Biochemist: The target is Homologous-pairing protein 2 winged helix domain-containing protein: MADSQANSVPRQPGEPPPEQVYAEMNPCEPYSVSNIVDTFEDTSRWTVQRRLNTLVEDGKISKKKHGENRVSYWIPK

The starting antibody Fv, numbered sequentially along each chain, is: VH: QVQLLESGAVLARPGTSVKISCKASGFTFTNFEMHWVKQRPGQGLEWIGGNIADNGETMYDPKFQGRVTITADTSTSTVFMELSSLRSEDTAVYYCARNTSGYLRYWGQGTLVTVSS VL: DIQMTQSPSSLSASVGDRVTITCKASQDIYNLLSWYQQKPEKAPKSLIYYADNLADGVPSRFSGSGSGTDYTLTISSLQPEDFATYYCLQGFGDPFTFGGGTKVEIK

A model of the two together, with the target as the first chain:
Amino acid sequence: MADSQANSVPRQPGEPPPEQVYAEMNPCEPYSVSNIVDTFEDTSRWTVQRRLNTLVEDGKISKKKHGENRVSYWIPK
Amino acid sequence: QVQLLESGAVLARPGTSVKISCKASGFTFTNFEMHWVKQRPGQGLEWIGGNIADNGETMYDPKFQGRVTITADTSTSTVFMELSSLRSEDTAVYYCARNTSGYLRYWGQGTLVTVSS
Amino acid sequence: DIQMTQSPSSLSASVGDRVTITCKASQDIYNLLSWYQQKPEKAPKSLIYYADNLADGVPSRFSGSGSGTDYTLTISSLQPEDFATYYCLQGFGDPFTFGGGTKVEIK
Repeated sequence: MADSQANSVPRQPGEPPPEQVYAEMNPCEPYSVSNIVDTFEDTSRWTVQRRLNTLVEDGKISKKKHGENRVSYWIPK
Repeated sequence: QVQLLESGAVLARPGTSVKISCKASGFTFTNFEMHWVKQRPGQGLEWIGGNIADNGETMYDPKFQGRVTITADTSTSTVFMELSSLRSEDTAVYYCARNTSGYLRYWGQGTLVTVSS
Repeated sequence: DIQMTQSPSSLSASVGDRVTITCKASQDIYNLLSWYQQKPEKAPKSLIYYADNLADGVPSRFSGSGSGTDYTLTISSLQPEDFATYYCLQGFGDPFTFGGGTKVEIK
């Protein structure tokens, strides 16, 4: 972890909590995992995917699979 | 109806490799993450790593980095774990589990790997 | 790594007792905490997800609570089939980490 994150501890990769990922989404707009990853500088695709899964399970966002390779996430009305 | 069926027990020598499998059924394989968990005899549970079937992304606990490889075959709905340079402390039961957001709801029956010199 | 300190490591209790098991995380895990039951030579069984949601088919005497760093599993009235080892798991940070386990034994 860089000096901006914690005193003298190893820097962790960017791991935004689910609320921070939610805060980057506009209502009723579709997002891909890549769209969300692009809004965070140090966050892996692995982490973002897990946060989106959490938000879906919590009922905060919706998910639609368009084919085997395309998935959209959005905040419903 | 969700089932995770692991491959059979393995007896191996130190310094060799083992590859075990976990075949999934009853759900859309590419919608979920498949994770592996280790348990030594009489010990607690230890997370090894996971694979996101949708995009092939993997993550490993640093303790296993460099010796473990987790792969998936989406055409057969099967996840694999290969562990190399086997040591006696690798003697354990290895579970596959389906993850959703940190929740390992469904578990395989476990695969016993015995490493003996 | 996020450390999970689970307490106690073992306990003895009688049928009908209220049992409380705690897990403390070394940092906020945003309720991404689950609880599992394991009997000897069996795979773990899911009890609680998202800190306080009961998994399907789990008896209502089991409940989860907590937030932030402090989480608790409660069995309101211990039954004979509840003698087992219990684990928490944090699924927020990488790597995922289990608590050390709590063995619940008959008194």

Structural biologist: Every structure and outcome here is a computed prediction, plausible but unconfirmed by measurement.

Biochemist: What does heavy S101N, in CDR-H3, do?

Structural biologist: Predicted binding holds steady. Asparagine keeps serine's contact with target N53 and adds a hydrogen bond to target T54, but heavy E33 trades its contact with target R50 for target W46. The starting design remains the incumbent.

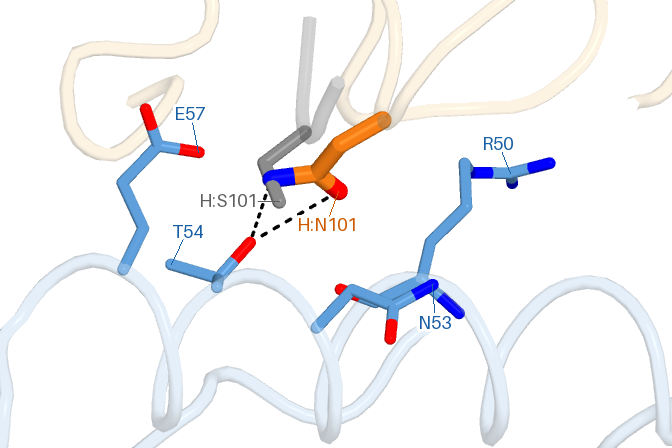
Heavy S101N near target N53 and T54, with the old side chain gray, the new one orange and target residues blue. Throughout, dashed lines are the polar contacts of just the one model drawn; some don't hold up in repeat predictions, and the text doesn't count them.

Biochemist: And heavy S101A with light F92V, in CDR-L3?

Structural biologist: The pair is predicted to diminish binding and is dropped. Heavy S101 originally meets target N53, while light F92 lies against target P17 and R51. Smaller side chains may fill those spaces poorly, but the mutant cannot be placed reliably, so its contacts are unknown.

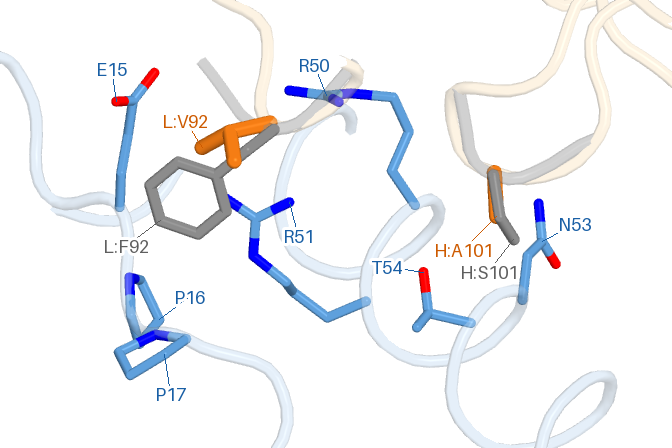
Light F92V and heavy S101A, overlaid on the earlier pose, near target P17, R51 and N53.

Biochemist: What about heavy E57L, in CDR-H2?

Structural biologist: The modelled interaction gets stronger. Glutamate only grazes target R45 and W46, whereas leucine nestles against both, probably because it suits the indole ring and the hydrocarbon stretch of arginine. This mutant becomes the incumbent.

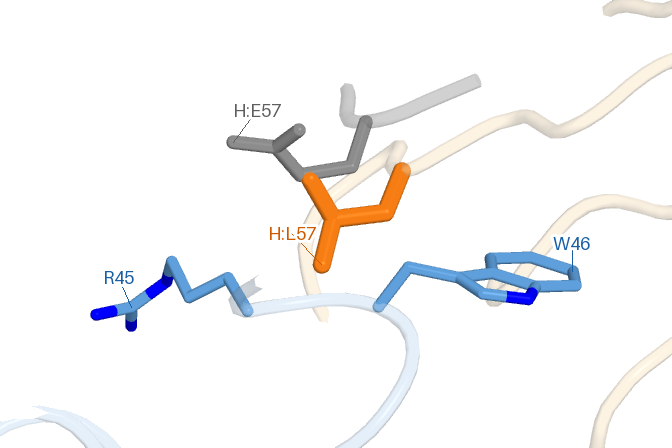
Heavy E57L beside target R45 and W46.

Biochemist: How does heavy R105D, in CDR-H3, fare?

Structural biologist: It leaves predicted binding about the same. Arginine merely brushes target E57, and aspartate makes no lasting contact, so the charge reversal seems too peripheral to matter. The incumbent stays.

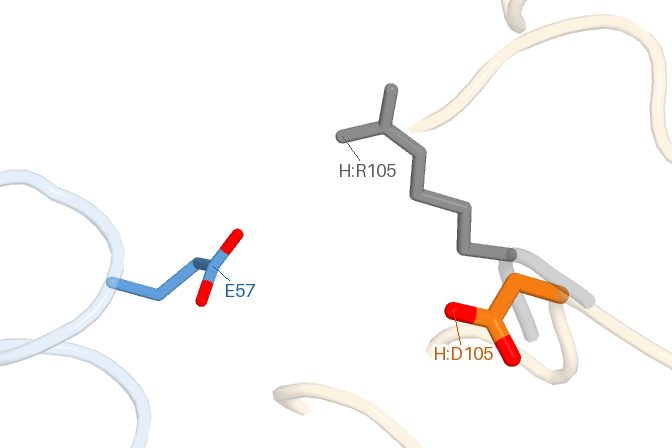
Heavy R105D near target E57.

Biochemist: Suppose we combine heavy N31K, in CDR-H1, and heavy G50L, in CDR-H2?

Structural biologist: The modelled interaction gets much weaker, and both are discarded. Heavy N31 hydrogen-bonds to target K63, which a lysine might repel. Heavy G50 sits just beside target W46, where leucine might not fit. With no trustworthy placement for the mutant, either explanation is conjecture.

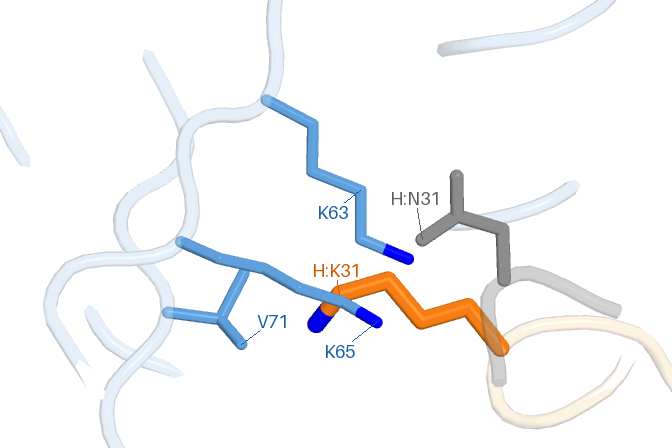
Heavy N31K, overlaid on the earlier pose, near target K63, K65 and V71.

Biochemist: What happens with heavy L57E plus light P95L, in CDR-L3?

Structural biologist: Together they are predicted to diminish binding, so the incumbent stands. Glutamate gives up leucine's close fit with target R45 and W46. Neither residue at light 95 holds a target contact, but neighbouring light G93 and D94 rearrange their hydrogen bonds, so the loop may share the blame.

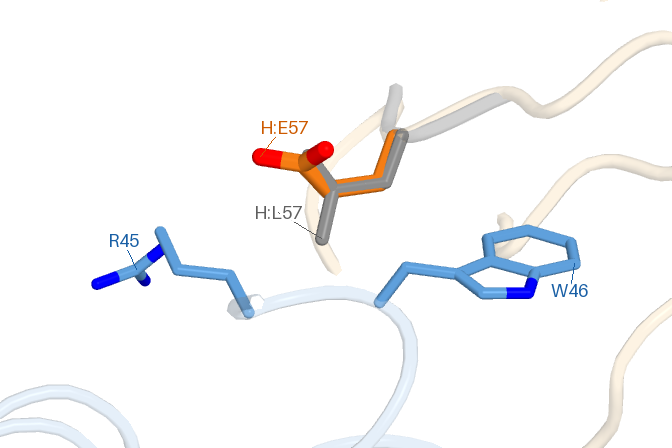
Heavy L57E next to target R45 and W46.

Biochemist: And light G91D, in CDR-L3?

Structural biologist: It is predicted to boost binding and is carried forward. Aspartate retains glycine's backbone hydrogen bond to target R50 and adds a salt bridge, so a negative charge plausibly suits this spot. Heavy T30 and N31 also gain target contacts, while heavy D54 loses a salt bridge to target K65.

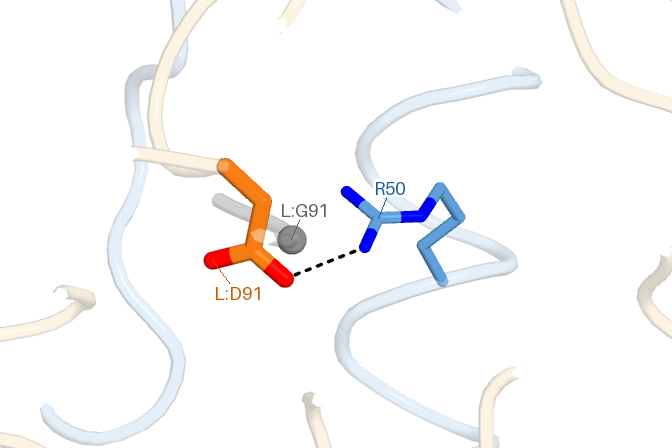
Light G91D beside target R50.

Biochemist: What comes of heavy L57W with light D91G and light F92L?

Structural biologist: The modelled interaction weakens, and none is kept. Tryptophan preserves leucine's contacts and reaches target N7, but glycine gives up the bonds to target R50. Light L92 still meets target P17 while losing phenylalanine's contacts with target P13, G14 and E15. The whole pose moves, making blame hard to assign.

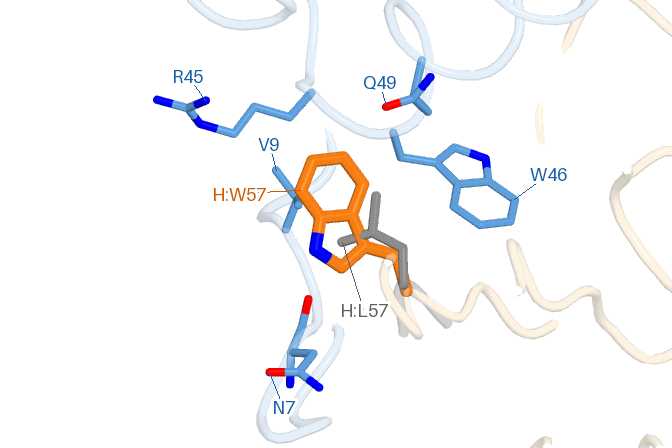
Heavy L57W among target N7, R45, W46 and Q49.

Biochemist: How about heavy N51V and heavy M59W, both in CDR-H2?

Structural biologist: Predicted binding diminishes, so we keep the incumbent. Heavy 51 only skims target W46 either way, and tryptophan rests against it as methionine does. Heavy T30 and N31 lose contacts while others form, so the local chemistry offers no clear explanation.

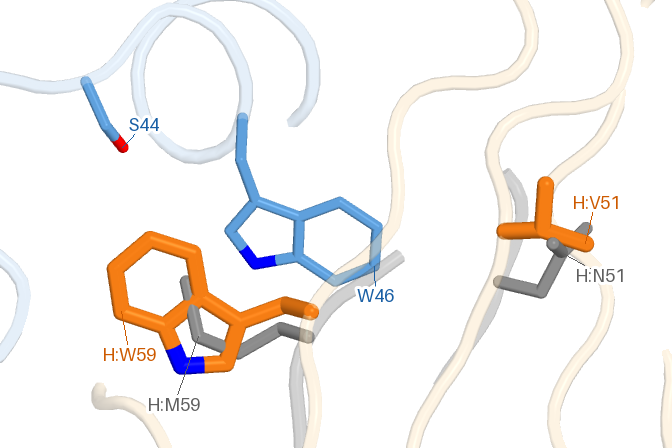
Heavy M59W and N51V near target S44 and W46.

Biochemist: What does light Y50F, in CDR-L2, do?

Structural biologist: The modelled interaction is essentially unchanged. Tyrosine has no stable contact in the incumbent, while phenylalanine settles against target T54 and D58. Heavy D54 loses its salt bridge to target K63, perhaps offsetting that gain. Tyrosine stays.

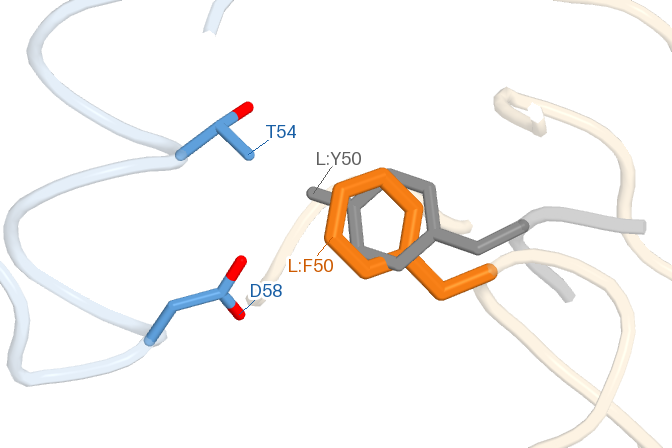
Light Y50F beside target T54 and D58.

Biochemist: And heavy L57E alone?

Structural biologist: Predicted binding hardly moves, and leucine is retained. Glutamate loses the contact with target Q49, but now lies against target R45 and W46 and forms a salt bridge with the arginine. Leucine's earlier advantage apparently depends on whether glutamate can settle in like this.

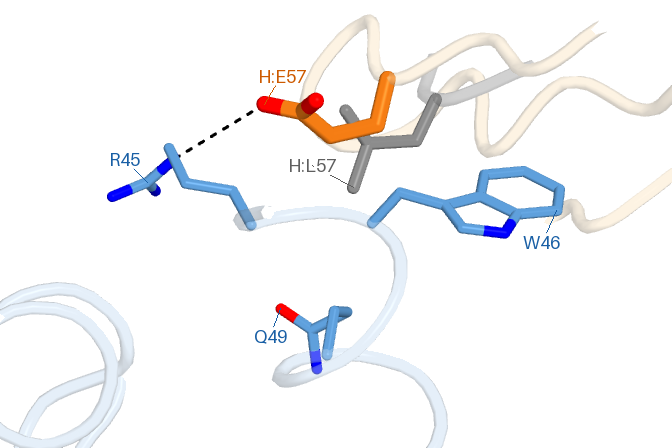
Heavy L57E near target R45, W46 and Q49.

Biochemist: What of heavy D54Y and heavy T58V, in CDR-H2, with light D91E?

Structural biologist: The modelled interaction gets weaker, and the incumbent remains. Tyrosine exchanges a salt bridge to target K63 for contact with target N69 and V71. Light E91 loses both bonds to target R50, and heavy 58 stays marginal to target W46. Lost charge pairing is a plausible cause, though no mutation is isolated.

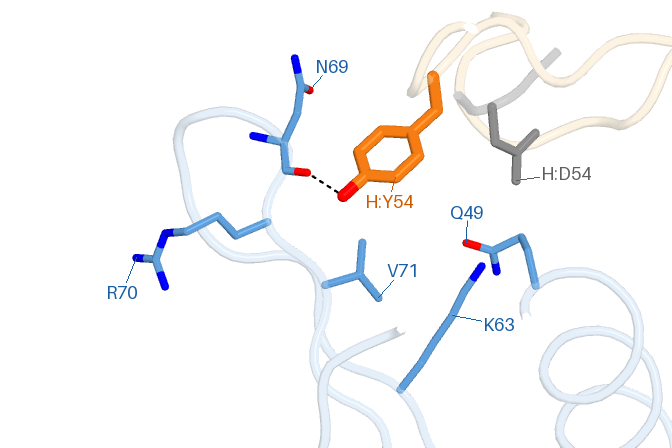
Heavy D54Y near target K63, N69 and V71.

Biochemist: What about light D91E by itself?

Structural biologist: There is no appreciable change in predicted binding. Glutamate keeps the backbone hydrogen bond to target R50 but loses the salt bridge, which light D94 now supplies. The arginine may simply need an acidic partner from this loop. Aspartate stays.

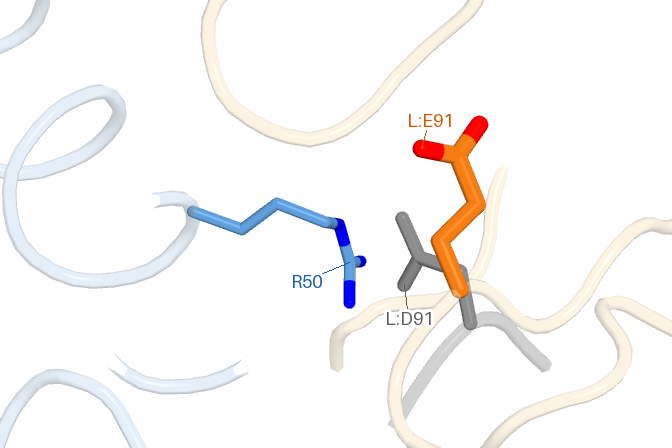
Light D91E next to target R50.

Biochemist: How do heavy D54E, heavy Y103R and light F92Y fare together?

Structural biologist: They are predicted to boost binding, giving a new incumbent. Heavy E54 preserves the salt bridge to target K63, and heavy 103, in CDR-H3, has no persistent contact before or after. Light Y92 keeps a ring against target P17 and adds hydrogen bonds to the backbone of target G14 and E15. That hydroxyl is an appealing explanation, but the credit belongs to the trio.

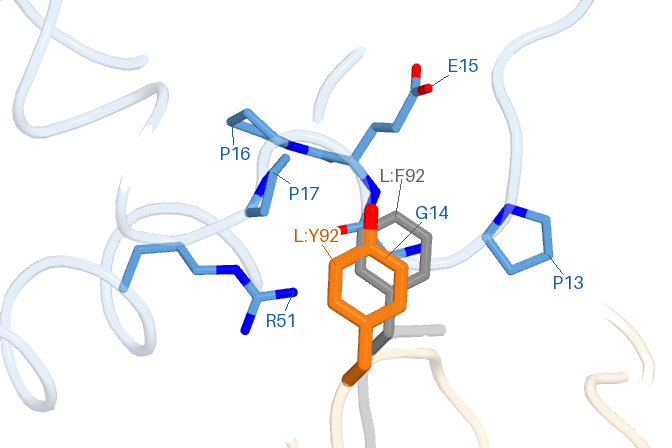
Light F92Y among target G14, E15, P17 and R51.

Biochemist: And heavy N99S, in CDR-H3, with light A55E, in CDR-L2?

Structural biologist: The modelled interaction strengthens, and both are kept. Heavy N99 only grazes target R50 and E57, and neither new side chain holds a target contact. Heavy F32 gains contact with target E57, while light Y92 loses its hydrogen bond to target G14. The contacts don't really explain the improvement.

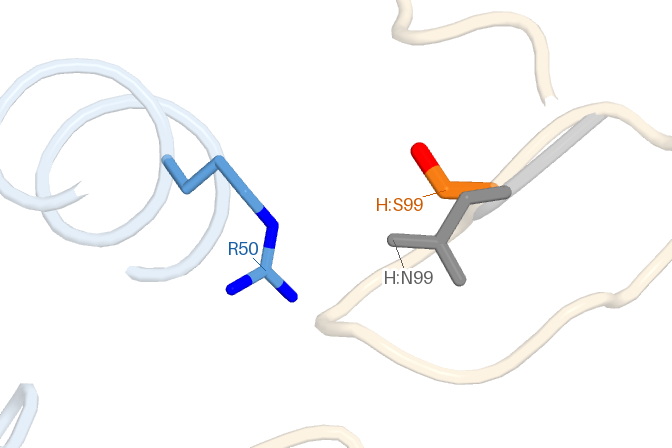
Heavy N99S near target R50.

Biochemist: What happens with heavy G50Q, light Y50R and light F96P?

Structural biologist: Predicted binding diminishes sharply, and all are rejected. Glutamine presses against target W46, and arginine replaces tyrosine's hydrogen bond to target D58 with a salt bridge. However, proline in CDR-L3 gives up phenylalanine's fit against target R50, heavy E33 loses its salt bridge there, and heavy H35 leaves target W46. Disturbing that centre probably outweighs the new contacts.

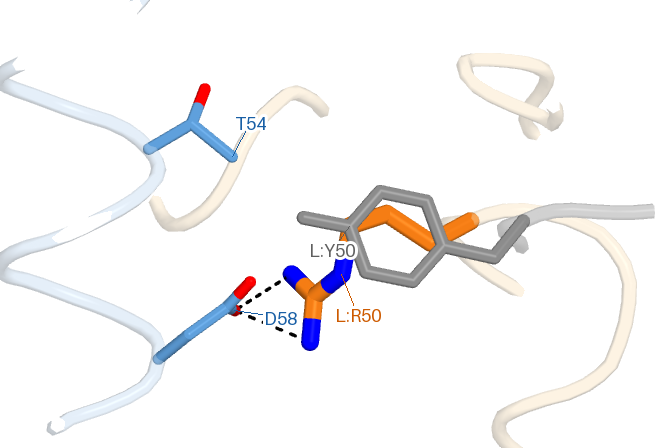
Light Y50R beside target T54 and D58.

Biochemist: Which design is best overall?

Structural biologist: The incumbent, carrying heavy D54E, E57L, N99S and Y103R with light A55E, G91D and F92Y. Its interface is confidently modelled, and its predicted binding is far stronger than at the start.

Its sequence is: VH: QVQLLESGAVLARPGTSVKISCKASGFTFTNFEMHWVKQRPGQGLEWIGGNIAENGLTMYDPKFQGRVTITADTSTSTVFMELSSLRSEDTAVYYCARSTSGRLRYWGQGTLVTVSS VL: DIQMTQSPSSLSASVGDRVTITCKASQDIYNLLSWYQQKPEKAPKSLIYYADNLEDGVPSRFSGSGSGTDYTLTISSLQPEDFATYYCLQDYGDPFTFGGGTKVEIK

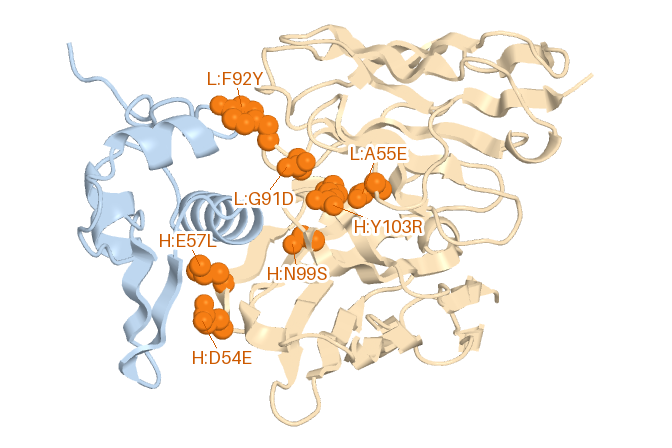
The final complex, with the target pale blue, the binder pale orange and side chains that differ from the start as orange spheres.

Biochemist: So what does this target want from a binder?

Structural biologist: The predictions favor a snug, largely hydrophobic surround for target W46, from heavy H35, I52, L57 and M59, although glutamate can serve at heavy 57 when it pairs with target R45. Target R50 suits acidic partners, heavy E33 and light D91, alongside the ring of light F96. An acid at heavy 54 complements target K63 and K65, and a tyrosine at light 92 fits the proline-rich target loop around P17.

They argue against bulk at heavy 50, lysine at heavy 31, smaller side chains at light 92 and proline at light 96, though each appears only in combination. Extra contacts at the expense of those around target W46 and R50 seem a poor trade.